Changes to a Minibinder Facing an AIG2-like Domain Protein

The target is the gamma-glutamylcyclotransferase AIG2-like domain-containing protein from Acidobacteriota.

Target sequence: MSSSKRATKGRKRYLFSYGTLLPRHAPPDIAPTVRRFRRVGRGFVRGKLYDLGEYPGAILSRGGPMVVGQVFELPDDPGVLTRLDDYEGFDPSRPQGSLFVRKRCLVRLHNGHKLACWIYTYNRPLGGARPLTGGNYPLTRNHKAR

Starting minibinder, the first incumbent: MNIKEMKLTAKLGSAGDIEKQKKRLEKLRESYEEAAYRKQVTALILKFENQVEDLKKADPDPNARYQYIVTRDDNGKFTIKPRKLKEGEQ

Here is the predicted structure of the unmutated complex.
Amino acid sequence: MSSSKRATKGRKRYLFSYGTLLPRHAPPDIAPTVRRFRRVGRGFVRGKLYDLGEYPGAILSRGGPMVVGQVFELPDDPGVLTRLDDYEGFDPSRPQGSLFVRKRCLVRLHNGHKLACWIYTYNRPLGGARPLTGGNYPLTRNHKAR
Amino acid sequence: MNIKEMKLTAKLGSAGDIEKQKKRLEKLRESYEEAAYRKQVTALILKFENQVEDLKKADPDPNARYQYIVTRDDNGKFTIKPRKLKEGEQ
């Protein structure tokens, strides 16, 4: 009898979200995808967070302050990253021309454990964007612009 | 509410034509109240600029006219695809 087939599934994939990719705040065009995330917990990554007006953007740095966010386990669906890339304006074939770039990062969880995650980092000139020195984006802001 | 299709026409070598079409996309962005839709149009503007840059490398004729067809599907995803216009085509 041949040996039983062992699972050859790839490792679980995680996303560090510091912006609008959250279950209660995701806009309609990505909300069905975000609802499938499973929350792991609060986490921290070294970088600078900026207020871009309509959404935040993070830039990773080794010696910088902390960005506060949430870590999610992504569903085992190869299309999830494609849909997230589309939403974030990341073209894997043309990273330098993208609005955000998907990178790997090591996130420190609240319990002290570290977890390798995907992160979307801002890839355009900052143009005077205000730094968010607390590392947290206030999602309760009034989004009716004038 | 949602655009179905938007056509942007520009001479490849005309910075003025390109800027006029970018302004149309900027007006589209301003028409949305939701920050996520405005972000999506910002990404669309970058895609337009990238396609123009790529076509300038591929097509040596600065007088070539391209139509960039912007569509939006039911999930809100923008797609932009260039098509070269024939001589005399509008």

Every structure and every effect described here comes from computation on modelled interfaces; nothing was measured at the bench.

1. Should Lys39Val + Leu46Glu be considered a gain-of-binding variant? In the incumbent, binder Lys39 packs against the target's Tyr55, Glu88, Leu99 and Phe100 and forms a salt bridge with Glu88. Leu46 packs on Leu99 and Arg124. No, it is predicted to lose binding, by a large margin, and the starting design remains the incumbent. The model gives no reliable placement for the new side chains. One likely factor is that valine cannot replace the charge facing Glu88.

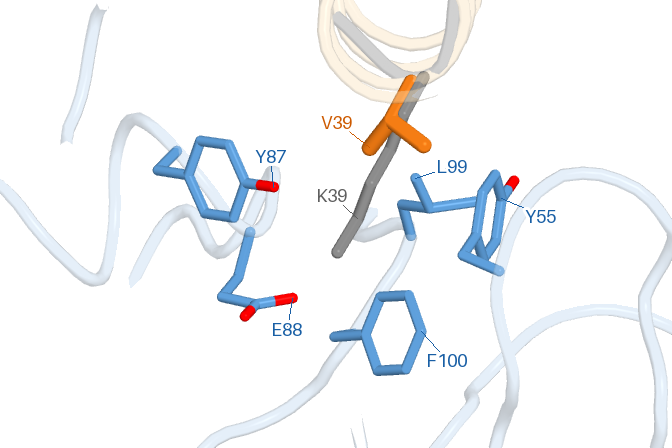
Binder change Lys39Val, laid onto the earlier design's pose, near target residues Tyr55, Glu88 and Leu99; the old side chain is gray, the new one orange and the target blue. Throughout, dashed lines are the polar contacts of just the one model drawn; the discussion ignores those that don't recur across predictions.

2. Is binding to the target preserved in the Lys39Leu + Leu46Asn variant? The same two binder residues change: Lys39, paired with the target's Glu88, and Leu46, resting on Leu99 and Arg124. No, it's predicted to be much reduced, and the incumbent stands. Again no dependable docked arrangement emerges, so new contacts cannot be read. Leucine is uncharged and asparagine is polar, so each probably suits its surroundings less well than the residue it replaces.

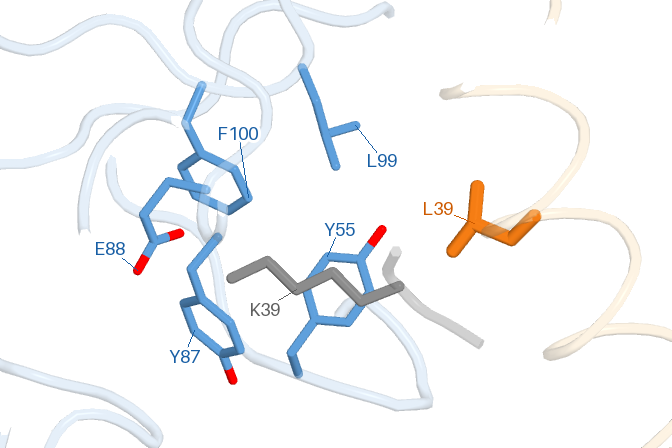
Binder change Lys39Leu, laid onto the earlier design's pose, with target residues Tyr55, Tyr87, Glu88, Leu99 and Phe100.

3. Consider Ala36Asp + Lys39Asn. Does it raise, lower, or preserve binding to the target? Binder Ala36 packs on the target's Pro27 and Tyr87, while Lys39 holds its salt bridge with Glu88. The candidate is predicted to lower it greatly, so the incumbent is kept. The modelled complex is too uncertain to show what replaces those contacts. Asparagine gives up the positive charge of Lys39, which may contribute, but the two changes are not separated.

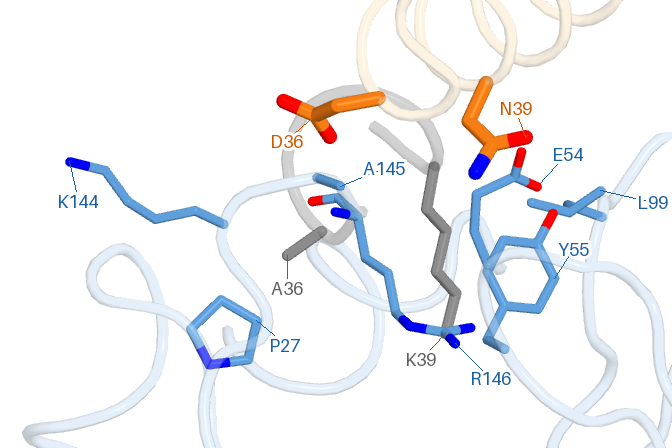
Binder changes Ala36Asp and Lys39Asn near target residues Pro27, Glu54, Tyr55 and Leu99.

4. Would Ala36Lys + Asp54Glu be a gain or a loss for binding to the target? Binder Ala36 is a small residue against Pro27 and Tyr87; Asp54 forms a salt bridge with the target's Arg94. A loss, and a large one, is predicted; the incumbent does not change. No trustworthy interface forms in the model. Glutamate keeps the negative charge but is longer than aspartate, and lysine is far bulkier than alanine, so size may matter at either place.

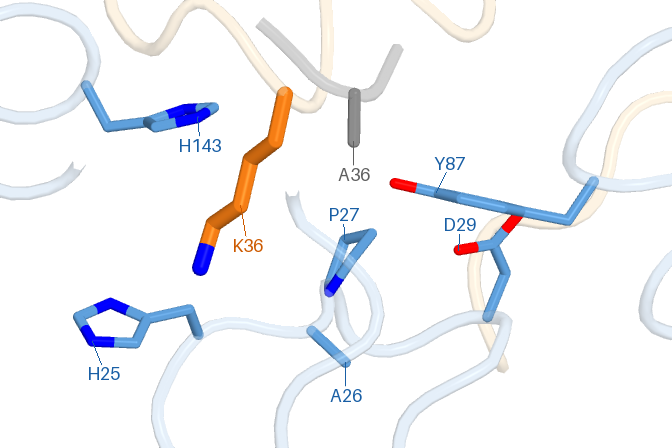
Binder change Ala36Lys near target residues Pro27, Asp29 and Tyr87.

5. What does Leu46Arg + Asp74Glu do to the strength of the complex? Binder Leu46 packs on the target's Leu99 and Arg124, whereas Asp74, in a loop, has no steady contact with the target. The computed effect is to weaken it severely, leaving the incumbent in place. The binder's new position cannot be trusted. Arginine probably fits poorly because it brings a positive charge towards Arg124 and gives up a nonpolar side chain beside Leu99.

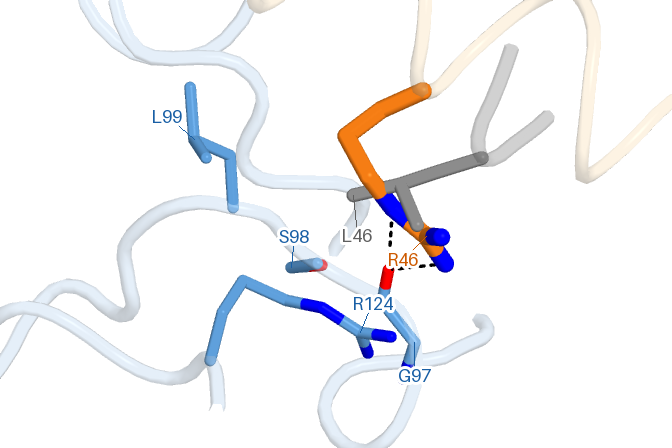
Binder change Leu46Arg near target residues Gly97, Ser98, Leu99 and Arg124.

6. True or false: Leu46Tyr + Glu53Ala + Lys77Asn strengthens binding to the target. Binder Leu46 packs on Leu99 and Arg124, Glu53 only grazes the target's Arg94, and Lys77 forms a salt bridge with Asp86. False; binding is predicted to get much weaker, and the incumbent stays. The model offers no firm contacts for the replacements. Two charged side chains disappear near oppositely charged target residues, a plausible cost, though tyrosine's larger ring could also be to blame.

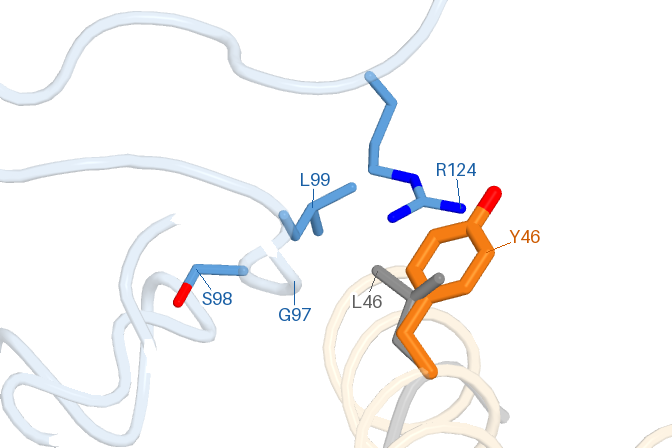
Binder change Leu46Tyr near target residues Gly97, Ser98, Leu99 and Arg124.

7. Should Lys39Asn + Thr42Leu be considered a gain-of-binding variant? Binder Lys39 spans Tyr55, Glu88, Leu99 and Phe100, and neighbouring Thr42 packs on the target's Leu99. No, a heavy loss of binding is predicted, so the incumbent is retained. How the altered helix would meet the target is left unresolved. Extra nonpolar surface at 42 evidently does not rescue the pair, perhaps because asparagine cannot supply the lost charge opposite Glu88.

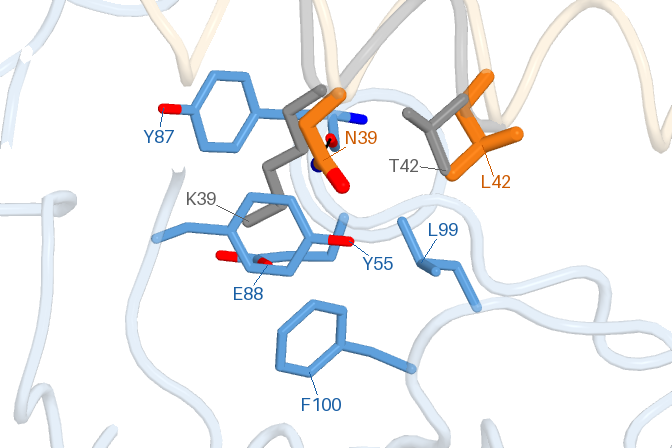
Binder changes Lys39Asn and Thr42Leu near target residues Tyr55, Glu88, Leu99 and Phe100.

8. Is binding to the target preserved in the Ala36Gly + Lys39Ile variant? Binder Ala36 touches Pro27 and Tyr87, and Lys39 pairs with the target's Glu88. No, it's sharply reduced in the prediction, and the incumbent goes forward unchanged. The computed pose is not reliable enough to list new contacts. Isoleucine is nonpolar and cannot form the salt bridge, while glycine tends to loosen a helix; either could contribute.

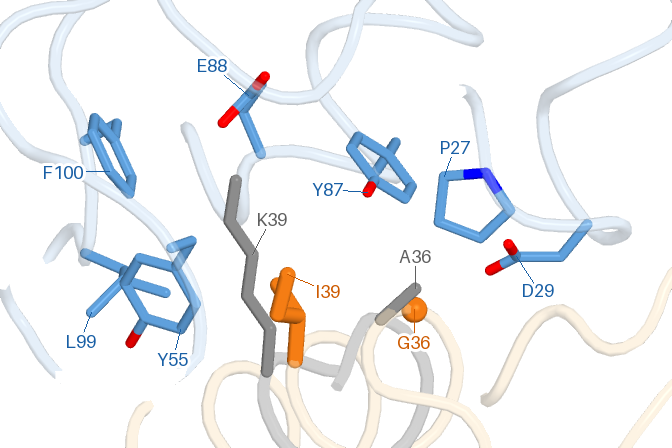
Binder changes Ala36Gly and Lys39Ile near target residues Pro27, Asp29, Tyr55 and Glu88.

9. Consider Lys39Glu + Gln40His. Does it raise, lower, or preserve binding to the target? Binder Lys39 is salt-bridged to Glu88, and Gln40 hydrogen-bonds to the target's Asp29. The prediction is that it lowers binding greatly; the incumbent holds. No convincing docked state is found. The simplest inference is charge: glutamate at 39 would set a negative side chain against the negative Glu88.

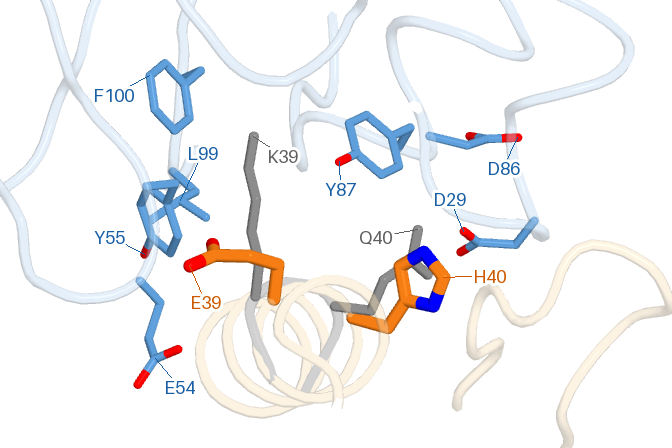
Binder changes Lys39Glu and Gln40His, laid onto the earlier design's pose, near target residues Asp29, Tyr55, Asp86 and Tyr87.

10. Would Tyr37Arg + Asn50Asp be a gain or a loss for binding to the target? Binder Tyr37 packs on Asp29. Asn50 packs on and hydrogen-bonds to Arg94, and its side chain also bonds to the backbone of Gly97. A loss is predicted, plain but not extreme, so the incumbent stays. This time the contacts are readable: Arg37 gains a salt bridge with Asp29, and Asp50 gains one with Arg94. However, Asp50 loses the Gly97 bond, Gln40 loses its bond to Asp29, and binder Glu34 packs on Pro28 while lying near the like-charged Asp29. Those costs may outweigh the new salt bridges.

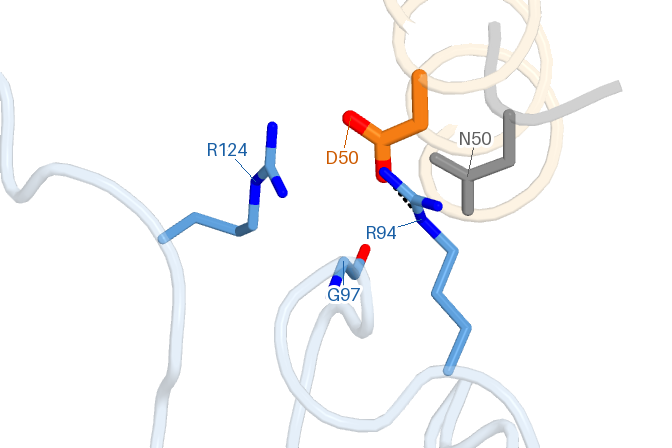
Binder change Asn50Asp near target residues Arg94, Gly97 and Arg124.

11. What does Leu46Trp + Asn50Lys + Lys77His do to the strength of the complex? Binder Leu46 packs on Leu99 and Arg124, Asn50 bonds to Arg94 and the Gly97 backbone, and Lys77 is salt-bridged to the target's Asp86. It is predicted to weaken it drastically, and the incumbent survives. The model reaches no clear interface. Lysine at 50 would bring a positive charge to the positive Arg94, a likely problem, though not one isolated here.

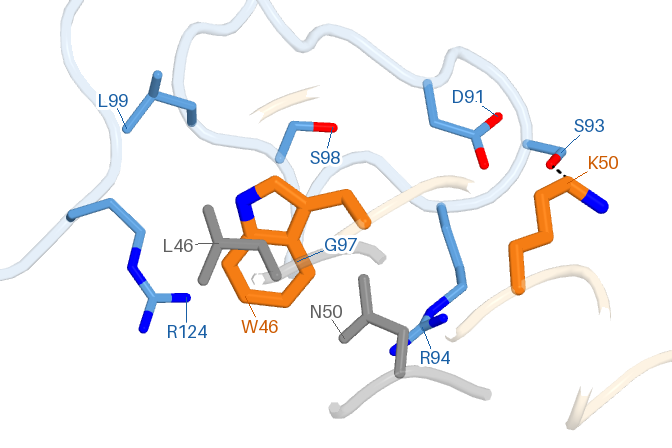
Binder changes Leu46Trp and Asn50Lys near target residues Arg94, Gly97, Leu99 and Arg124.

12. True or false: Glu33Ser + Arg38Thr + Leu46Ala strengthens binding to the target. Binder Glu33 has no steady target contact, Arg38 forms a salt bridge with Glu54, and Leu46 packs on Leu99 and Arg124. False; much weaker binding is predicted, with the incumbent unchanged. The new contacts remain undefined. Threonine lacks arginine's charge and alanine offers less nonpolar surface than leucine, so both losses may count.

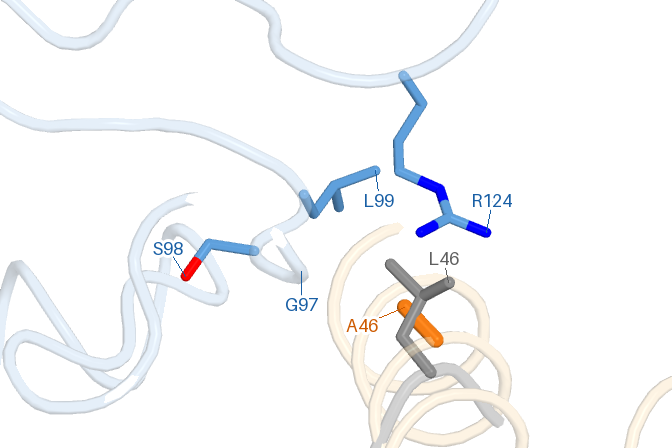
Binder change Leu46Ala near target residues Gly97, Ser98, Leu99 and Arg124.

13. Should Ala36Asn + Gln40Lys be considered a gain-of-binding variant? Binder Ala36 packs on Pro27 and Tyr87, and Gln40 hydrogen-bonds to the target's Asp29. Yes, it is predicted to gain binding clearly, and this candidate becomes the incumbent. Asn36 keeps Pro27, gives up Tyr87 and hydrogen-bonds to Asp29; Lys40 packs on Asp29 and forms a salt bridge with it. Thr42 loses its packing on Leu99. Polar and positive side chains probably suit the negative Asp29, though the pair shares the credit.

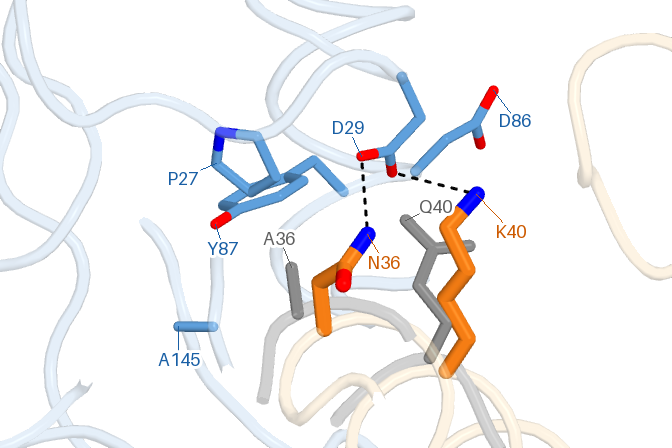
Binder changes Ala36Asn and Gln40Lys near target residues Pro27, Asp29 and Tyr87.

14. Is binding to the target preserved in the Lys39Leu + Asn50Glu + Asp54Tyr variant, built on the new incumbent? Binder Lys39 pairs with Glu88, Asn50 packs on Arg94 and Gly97 and bonds to the Gly97 backbone, and Asp54 is salt-bridged to Arg94. No, it's predicted to be far weaker, so the incumbent with Asn36 and Lys40 stays. The modelled placement is unreliable. Losing the charges at 39 and 54 is a reasonable suspect.

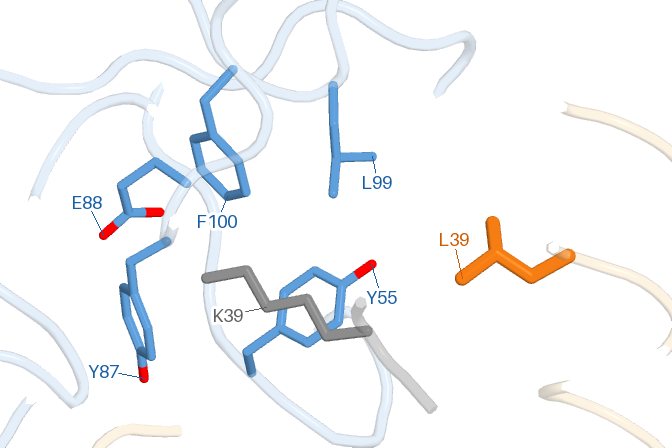
Binder change Lys39Leu, laid onto the earlier design's pose, near target residues Tyr55, Glu88, Leu99 and Phe100.

15. Consider Glu33Asp + Ala43Pro. Does it raise, lower, or preserve binding to the target? Binder Glu33 has no steady target contact, and Ala43 makes only slight contact with Gly89 and Leu99. It is predicted to lower binding greatly, and the incumbent remains. Pro43 packs on both residues and Thr42 regains Leu99, but Lys39 loses Leu99 and Phe100. Proline commonly disrupts helices, which may explain why added contact does not help.

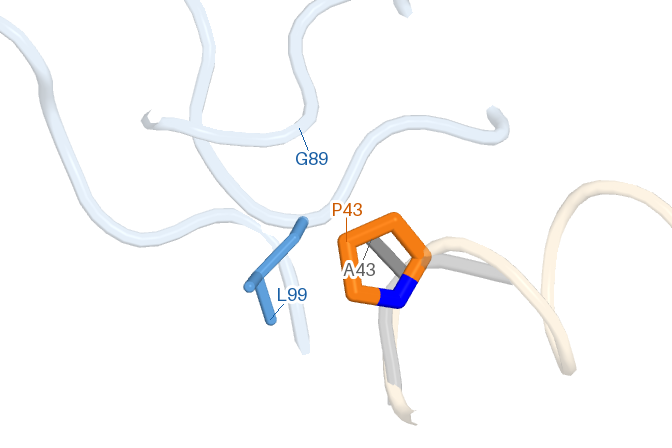
Binder change Ala43Pro near target residues Gly89 and Leu99.

16. Would Arg29Lys + Glu33Lys + Ala43Lys be a gain or a loss for binding to the target? Binder Arg29 and Glu33 have no steady target contacts; Ala43 lightly touches Gly89 and Leu99. A clear gain is predicted, and all three changes enter the incumbent. Lys43's side chain hydrogen-bonds to the backbone of Asp86 and Tyr87 and packs on Gly89. Lys39 loses Phe100, and Lys40 loses its packing on Asp29. Lysine's longer, polar side chain likely helps at 43; the contacts do not show what 29 and 33 contribute.

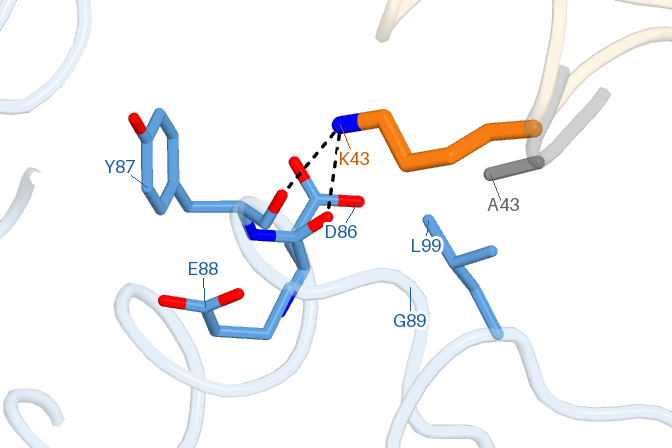
Binder change Ala43Lys near target residues Asp86, Tyr87, Glu88, Gly89 and Leu99.

17. What does Ala35Leu + Arg38Gln + Lys40Arg do to the strength of the complex? Binder Ala35 packs on Glu54, Arg38 is salt-bridged to Glu54, and Lys40 lies only loosely against Asp29. It is predicted to weaken it, plainly, so the incumbent stays. Leu35 moves to Pro27 and Lys144. Gln38 still packs on Glu54, with a hydrogen bond from its own backbone, but has no salt bridge. Arg40 gains one with Asp29, as does Lys77 with Asp86. Losing Arg38's charge may outweigh these gains.

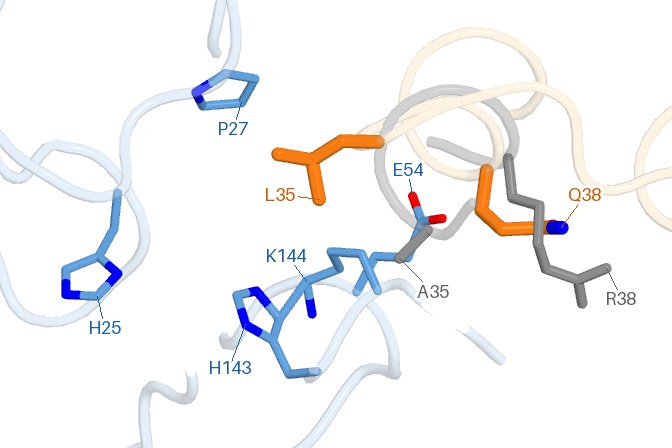
Binder changes Ala35Leu and Arg38Gln, with the old binder laid onto the new pose, near target residues Pro27, Glu54 and Lys144.

18. True or false: Ala35Arg + Lys39Arg + Glu49Ala strengthens binding to the target. Binder Ala35 packs on Glu54, Lys39 is salt-bridged to Glu88, and Glu49 to the target's Arg124. False; binding is predicted to get much weaker, and the incumbent holds. Arg35 packs on Pro27 and bonds to the His25 backbone; Arg39 keeps Glu88 and adds the Tyr87 backbone. But Ala49 touches nothing steadily, Asn36 loses Pro27 and Asp29, and Arg38 loses its salt bridge. The lost charge pairs are a likely cost.

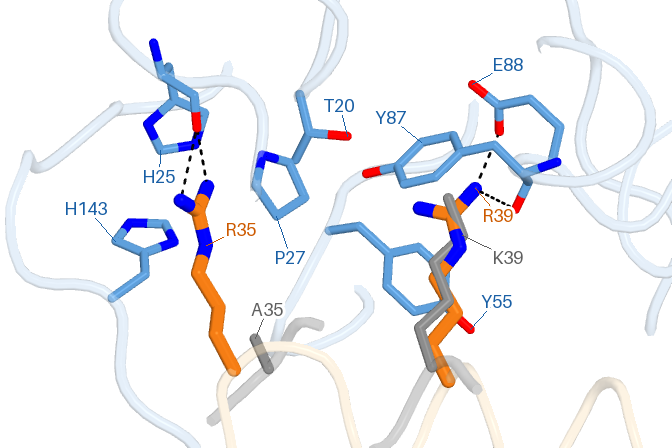
Binder changes Ala35Arg and Lys39Arg near target residues His25, Pro27, Tyr55, Tyr87 and Glu88.

19. Should Ala35His + Lys39Phe + Asn50His be considered a gain-of-binding variant? Binder Ala35 packs on Glu54, Lys39 pairs with Glu88, and Asn50 bonds to Arg94 and the Gly97 backbone. No, a plain loss of binding is predicted, and the incumbent is kept. His35 still packs on Glu54. Phe39 packs on Tyr55, Tyr87 and Leu99, while His50 keeps Gly97 but loses its hydrogen bonds to Arg94. Leu46 gains Ser98, and Lys43 loses the Asp86 backbone. Phenylalanine's aromatic surface probably cannot make up for the missing charge at Glu88.

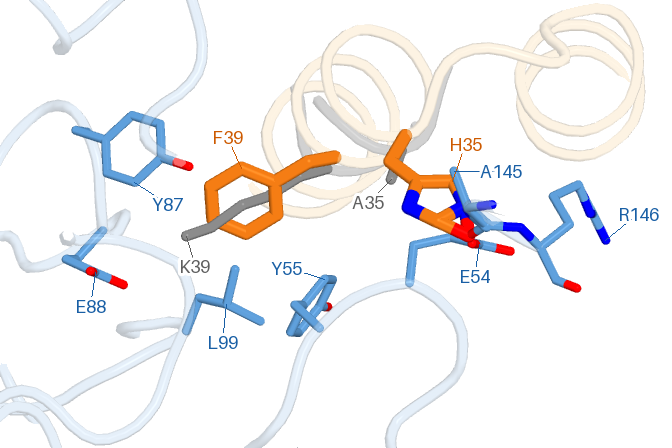
Binder changes Ala35His and Lys39Phe near target residues Glu54, Tyr55, Tyr87, Glu88 and Leu99.

The best design overall is therefore the incumbent carrying Arg29Lys + Glu33Lys + Ala36Asn + Gln40Lys + Ala43Lys, predicted to bind far better than the starting design.

Final sequence: MNIKEMKLTAKLGSAGDIEKQKKRLEKLKESYKEANYRKKVTKLILKFENQVEDLKKADPDPNARYQYIVTRDDNGKFTIKPRKLKEGEQ

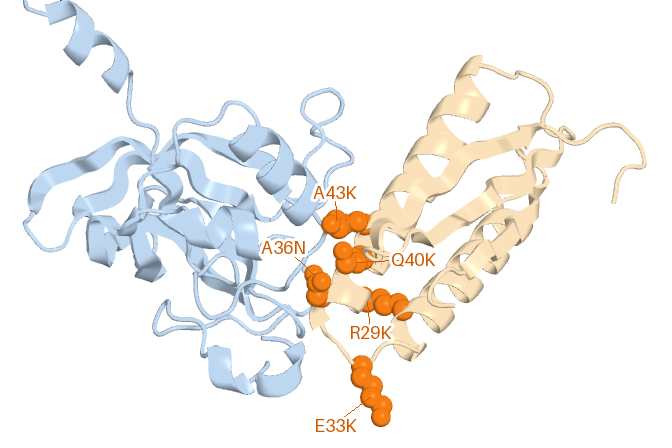
The whole final complex, with the target pale blue, the binder pale orange and the side chains that differ from the start shown as orange spheres.

What does this target want from a binder? The predictions favor one helix whose side chains match a mixed surface. At 39, they favor lysine, which pairs with Glu88 while packing on Tyr55 and Leu99; nonpolar, neutral polar and acidic replacements all came in weaker candidates, and so did arginine, despite keeping the charge. At 46, leucine suits Leu99 and Arg124; smaller, larger aromatic, polar and charged substitutes all accompanied large losses. Those changes were always combined with others, so neither position's share is exact.

Near Asp29, asparagine at 36 and lysine at 40 are favored as a pair. At 43, lysine can reach the backbone of Asp86 and Tyr87, whereas proline is best avoided within the helix. Asparagine at 50 suits Arg94 and Gly97 better than the acidic, lysine or histidine versions tried, again in combinations. Acidic residues at 49, 53 and 54 complement Arg124 and Arg94, and arginine at 38 complements Glu54. Small alanine at 35 is the safer choice, since leucine, arginine and histidine there all came with losses.

The broad advice is to keep opposite charges paired, keep leucine at the nonpolar contact, and not to assume that more contacts, or even a new salt bridge, will improve predicted binding.